User: What surface of the target does this nanobody cover?

Reply: The target is the bacterial ribonuclease VapC. The nanobody lies across a mostly helical patch where aromatic side chains and alanines sit among charged residues. The structures here are computed, and the effect of each edit is inferred from a prediction rather than measured.

User: These are the sequences, each numbered sequentially rather than by an antibody scheme.

Target: MLVDTNIVSYFFRKDTRAAFYEPHVKGKTLFISFITVAELYKWPLERNWSDENKQRLIQYMRSYAVLPFDDQLAWKWAELTVAAKKAGNELSWADSWIAATALRHNLPLVTHNGKHFGKVPGVTLISENRENV

Starting nanobody: EVQLVESGGGLVQAGESLRLSCAASGSSISTYIPGWYRQPPGKQREGVAAINEDGDTEYAESVKGRFAISKANAKNTVYLQMNSLRPEDTAVYYCKVFNNSESYWGQGTQVTVSS

Computed backbone of the complex, before any changes:
């Protein structure tokens, strides 16, 4: 399963929302996009975390398998972005790469922002947010 | 290892209340995220409520305003107060605790709400 940045954050921080996603992800191989790695590294810098807290996050991220950038991902991103623009359903930069990663690897996407991804054709969504479109 | 035992289920009329308890043994639950889940007849298990170590709570939309989760760390126990029960609340209710490394389920308690 591909998990987005918010889902990783919920588990790391022991957010109550993690309880709603834990049954979906338990015992499964969990993947994260390269963009999620970047977003998670940005978080300690914005918050001026201690070195100890930064290391706890980095160690925790080893629980996830990183899906790196490649040419096939770039091609999928280009296809998705052009189609979304023509349909009037443009995604943010980060969400577009996450959706492209899910499509590139044919993975279900676990996200609390299902509304953002609900209009992307071919993405199987798992979301416990009732604001889904 | 943690062992969880639910109690407080039963048969009730619509509009009535029940209080579920989940007694934990083996280890303290203070470092876990406790939650209640339910499996309605013929459906998949779904999340109902959770509480974290800071006392923050989260609820499924279908139970917001009717159900209240709480815990007593000194008693190693998690509670679910279920008010204004509806027939669609009929399910087996499960207690669960988890952290990043491990999780434990209770055996479940039946709640049946008749019209």

What does a mutant with D56V, F98L and N100D do?

Reply: It ranks far lower than the starting design and has no reliable pose. Originally, the nanobody's CDR3 rests Phe98 against the target's Phe11, Ala18, Ala19 and Glu22, and Asn100 against Tyr60, while Asp56 in CDR2 grazes the target's Thr16. With three edits at once, the cause is unclear.

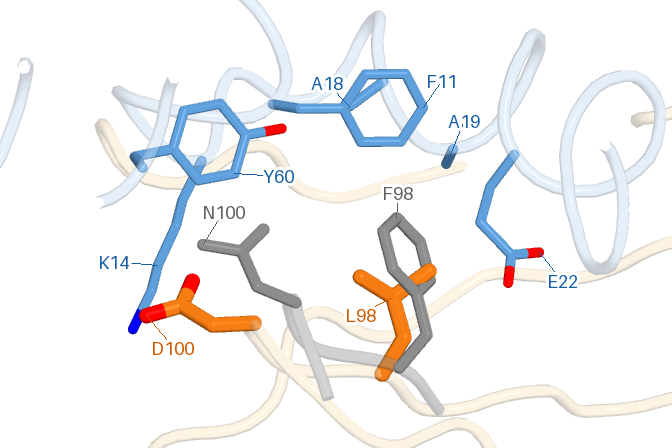
F98L and N100D on the earlier pose near the target's Phe11, Ala19 and Tyr60, with old side chains gray, new ones orange and target residues blue. Here and below, any dashes link polar atoms that lie close in one sampled model; the discussion ignores those that don't recur across predictions.

User: What about F98D?

Reply: Predicted affinity falls sharply, and the placement becomes uncertain. Aspartate probably cannot replace the ring's packing on a largely nonpolar patch, and it would bring a negative charge near the target's Glu22.

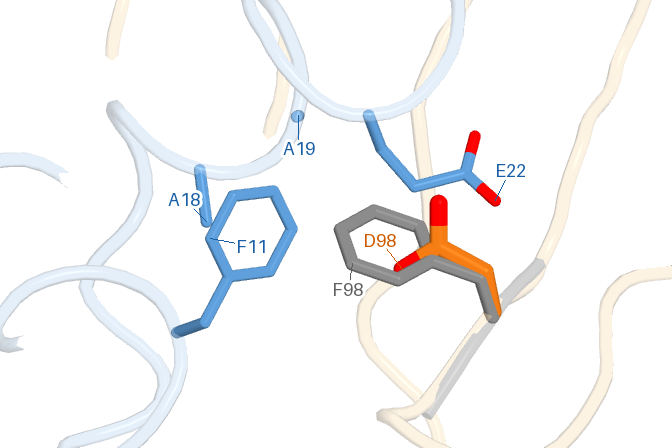
F98D on the earlier pose, with the target's Phe11, Ala18, Ala19 and Glu22.

User: And N100D alone?

Reply: Predicted binding is greatly reduced, with no dependable pose. Aspartate is about the size of asparagine, so the likely problem is burying a charge against the target's Tyr60. This edit could by itself account for the first mutant's result.

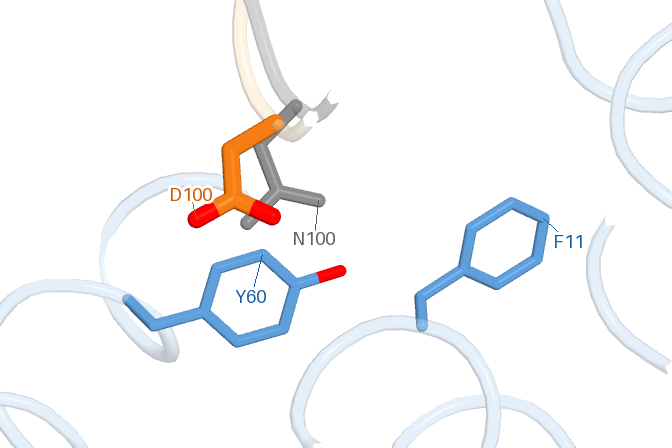
N100D beside the target's Phe11 and Tyr60.

User: How does I51H fare?

Reply: It ranks far lower, and the complex is poorly defined. Ile51 in CDR2 only brushes the target's Thr16, so contacts explain little. This position usually faces the nanobody's core, where polar histidine may fit badly.

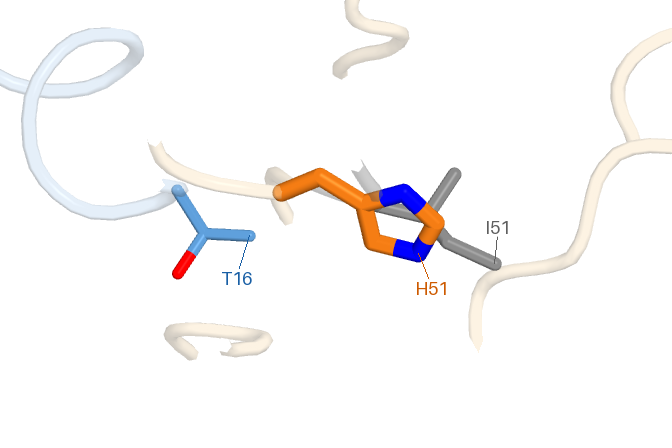
I51H on the earlier pose, near the target's Thr16.

User: What happens with Y59W?

Reply: The mutant is predicted to bind much worse and finds no clear position. Tyr59 in CDR2 has only a glancing contact with the target's Phe20. The larger ring may disturb its neighbors, but the contacts do not establish that.

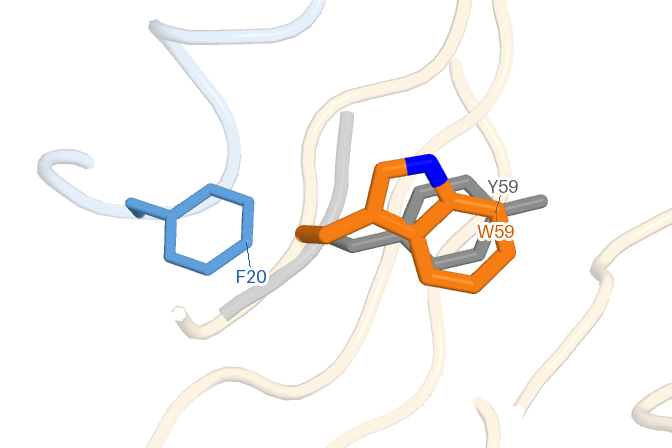
Y59W on the earlier pose, near the target's Phe20.

User: And I33Y, I51H and D56Y together?

Reply: They are predicted to diminish binding severely, leaving no trustworthy pose. Ile33 in CDR1 normally lies against the target's Lys14, while the other two positions skim Thr16. Since I51H causes a large drop alone, this says little about either tyrosine.

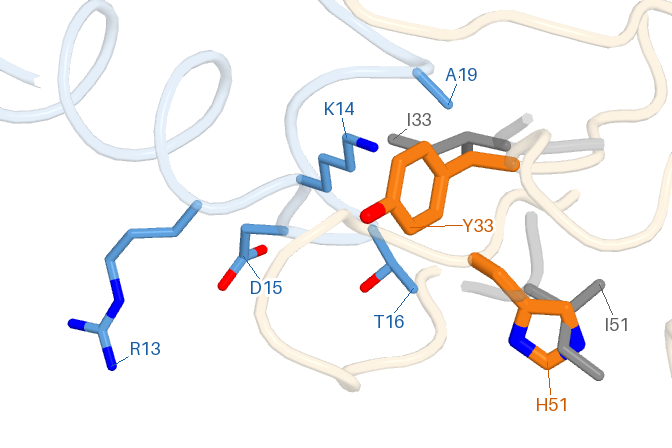
I33Y and I51H on the earlier pose, with the target's Lys14, Thr16 and Ala19.

User: What do T57V, F98L and N100Q give?

Reply: Predicted binding is improved, making this the best design so far. Where Asn100 meets only the target's Tyr60, the longer Gln100 also reaches Phe12 and Lys14 and hydrogen bonds to the Phe12 backbone. Leu98 keeps the target's Ala19 and Glu22 but loses Phe11 and Ala18, and Val57, like the threonine, hardly meets Thr16. The nanobody's Ser103 gains a hydrogen bond to the target's Glu22, while its Glu58 leaves Thr16. Glutamine's reach is a plausible explanation, though no edit is isolated. All three carry forward.

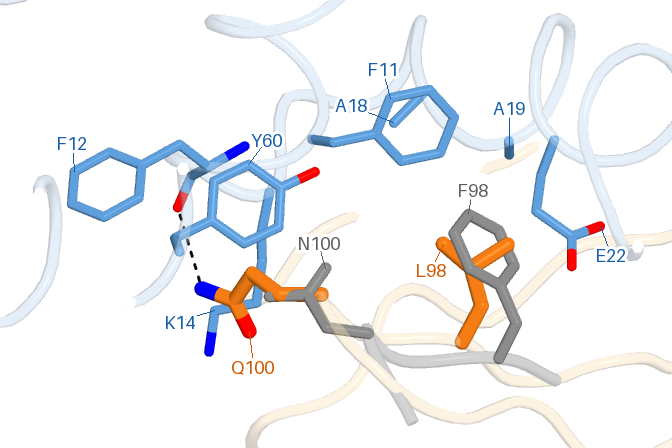
F98L and N100Q with the target's Phe12, Lys14, Ala19, Glu22 and Tyr60.

User: What does adding P34A do?

Reply: The mutant ranks higher and becomes the best design so far. Neither residue at this CDR1 position makes a lasting target contact, and the nanobody's Ser103 even loses its bond to the target's Glu22. The contacts do not explain the gain, though removing proline may relax the backbone beside the nanobody's Ile33.

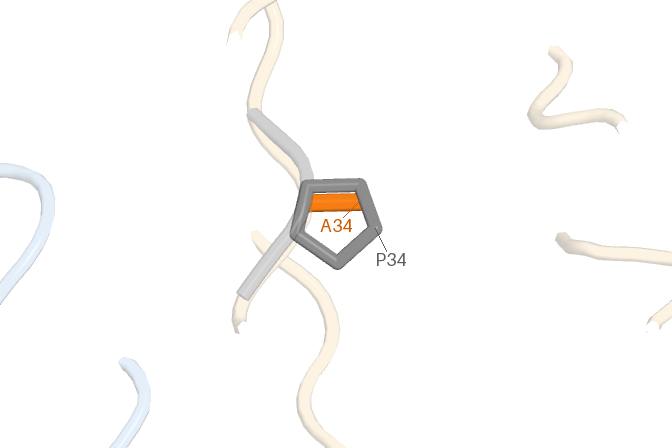
P34A, with no target residue close enough to be drawn.

User: How about K96G?

Reply: Predicted affinity rises, so this edit joins the best design so far. Lys96 in CDR3 forms a salt bridge with the target's Glu22 but also sits near its positively charged Lys26. Glycine removes both interactions. The nanobody's Leu98 now reaches the target's Phe11, Ser103 bonds to Glu22 again, and framework Trp105 settles against Lys26. Relief from repulsion and crowding apparently outweighs the lost salt bridge.

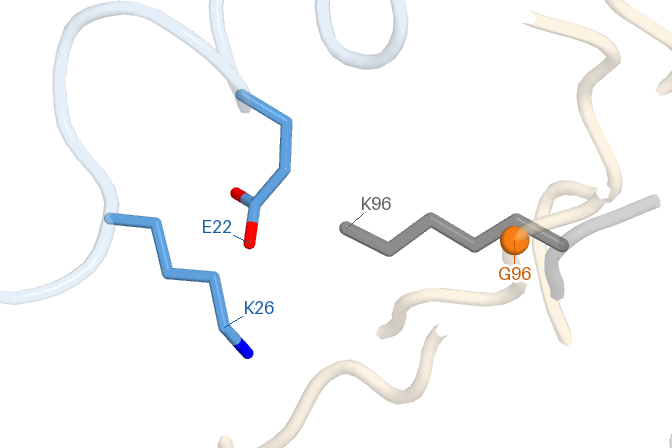
K96G with the target's Glu22 and Lys26.

User: And A50L, N52Q and S103E?

Reply: This mutant ranks far below the best design so far, without a credible pose. In CDR2, Ala50 lightly touches the target's Thr16, Ala19 and Phe20, and Asn52 bonds to the Lys14 backbone and rests on Thr16. Ser103 bonds to the target's Glu22 and Lys26. All three replacements are larger, and glutamate could repel Glu22, but their effects cannot be separated.

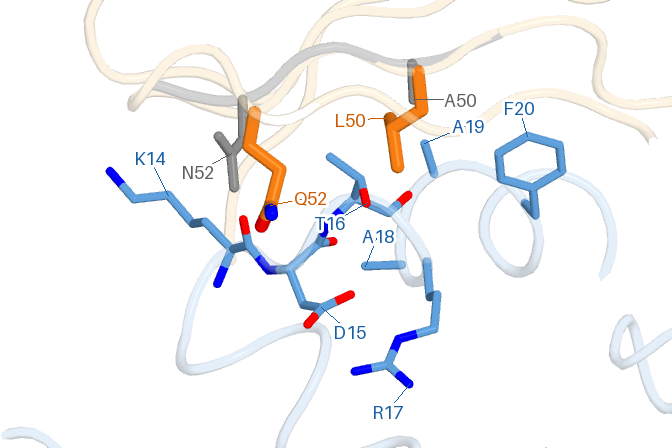
A50L and N52Q on the earlier pose, with the target's Lys14, Thr16, Ala19 and Phe20.

User: What comes of D56N?

Reply: Predicted binding is essentially unchanged, and the edit is not kept. Both side chains just graze the target's Thr16, so the charge here seems to matter little.

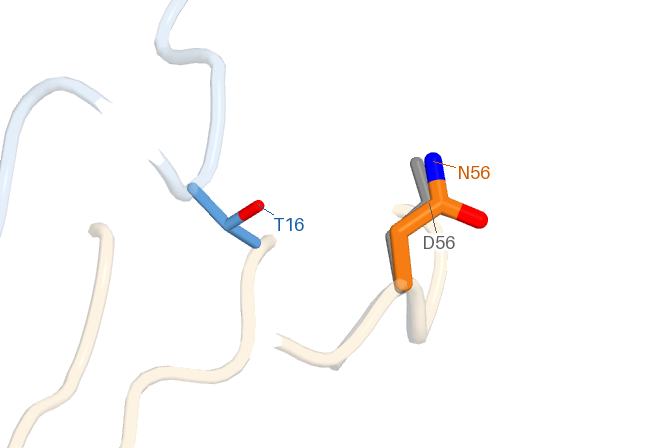
D56N near the target's Thr16.

User: What about E53N, L98I and Y104N?

Reply: The mutant is predicted to bind worse. In CDR2, Glu53's salt bridge with the target's Lys14 gives way to a faint touch from asparagine, and the nanobody's Gln100 also loses that lysine. Ile98 misses the target's Ala18, which leucine now covers, and position 104 in CDR3 has no stable contact either way. The looser hold on Lys14 may be responsible, but that is not isolated.

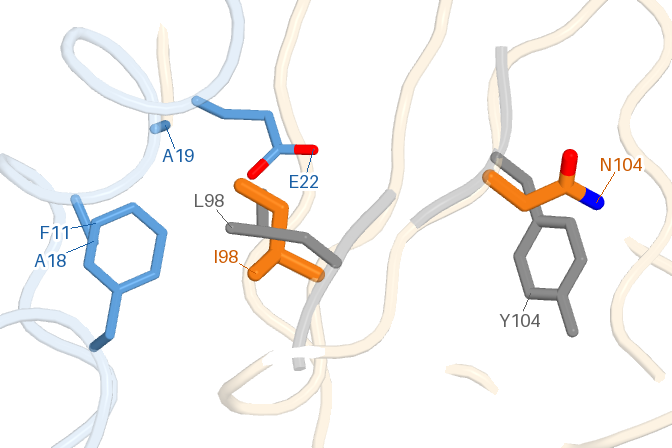
L98I and Y104N with the target's Phe11, Ala18, Ala19 and Glu22.

User: How do I33Y, L98F and S103G fare?

Reply: Predicted affinity falls steeply. Tyr33 adds a bond to the target's Lys14 backbone and packing on Ala19, but Phe98 shifts to Glu22 and Pro23, leaving Phe11, Ala18 and Ala19. Gly103 loses serine's hydrogen bonds. The nanobody's Thr31 and Gln100 also lose their bonds to the target's Lys14 and Phe12, respectively. New contacts appear, including from the nanobody's Gly47 to the target's Glu128, suggesting a shifted pose that does not make up for these losses.

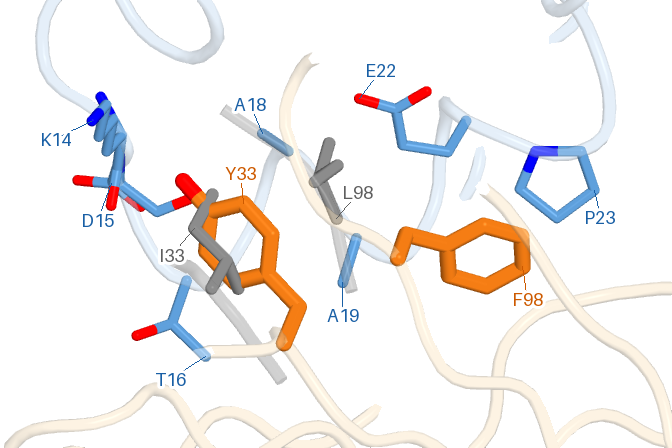
I33Y and L98F with the target's Lys14, Ala19, Glu22 and Pro23.

User: And Q100V?

Reply: It ranks lower. Valine still packs against the target's Phe12 and Tyr60, but it no longer reaches Lys14 and has no amide to bond with the Phe12 backbone. Elsewhere, the target's Arg130 gains a salt bridge with the nanobody's Glu58 but comes close to its like-charged Lys64. The comparison suggests that glutamine's length and polar tip matter.

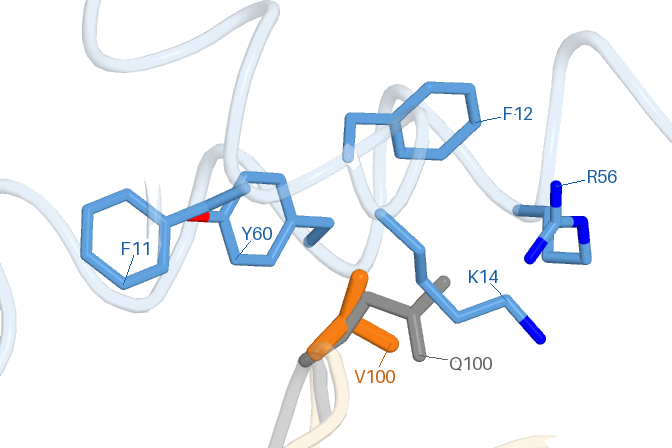
Q100V with the target's Phe12, Lys14 and Tyr60.

User: What does A50Q do?

Reply: It is predicted to diminish binding greatly, and no convincing pose remains. Alanine sits close to the target's Thr16, Ala19 and Phe20, probably leaving no room for glutamine. Crowding would also fit the earlier mutant containing A50L.

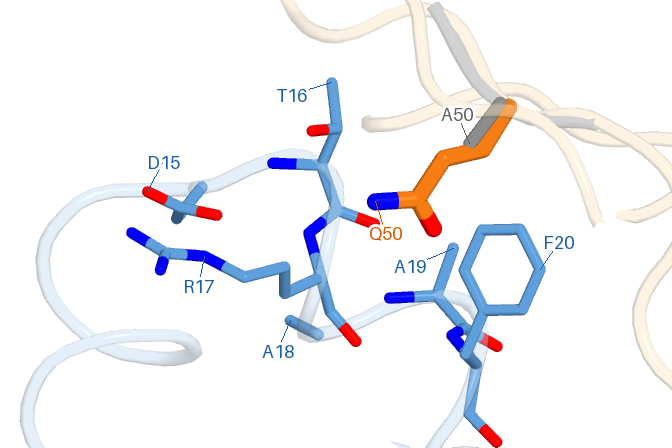
A50Q on the earlier pose, with the target's Thr16, Ala19 and Phe20.

User: Which design is best overall?

Reply: The one carrying P34A, T57V, K96G, F98L and N100Q. It ranks far higher than the start, and its interface is predicted with confidence.

Final nanobody: EVQLVESGGGLVQAGESLRLSCAASGSSISTYIAGWYRQPPGKQREGVAAINEDGDVEYAESVKGRFAISKANAKNTVYLQMNSLRPEDTAVYYCGVLNQSESYWGQGTQVTVSS

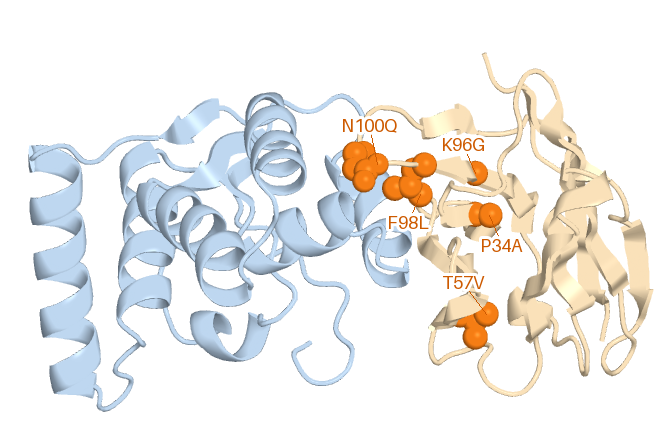
The final complex, with the target pale blue, the nanobody pale orange and the changed side chains as orange spheres.

User: So what does this target want from a binder?

Reply: The predictions favor a hydrophobic side chain such as leucine at nanobody position 98, covering the target's Phe11, Ala18, Ala19 and Glu22. At 100 they favor a long, neutral amide that lies against the target's Tyr60 and bonds to the Phe12 backbone.

The target's Lys14 is held by the nanobody's Ile33, Gln100 and acidic Glu53, with hydrogen bonds from Asn52 and the Thr31 backbone. Small, polar Ser103 links the target's Glu22 and Lys26, and Trp105 rests on Lys26. The nanobody's Tyr37, Glu58 and Glu61 complete the interface at the target's Ala19 and Pro23, Phe20, and Arg130, respectively, though none is tested by an edit.

Within the nanobody, the predictions also favor glycine over lysine at 96 and alanine over proline at 34. They argue against aspartate at 98 or 100, bulk at 50, histidine at 51 and tryptophan at 59.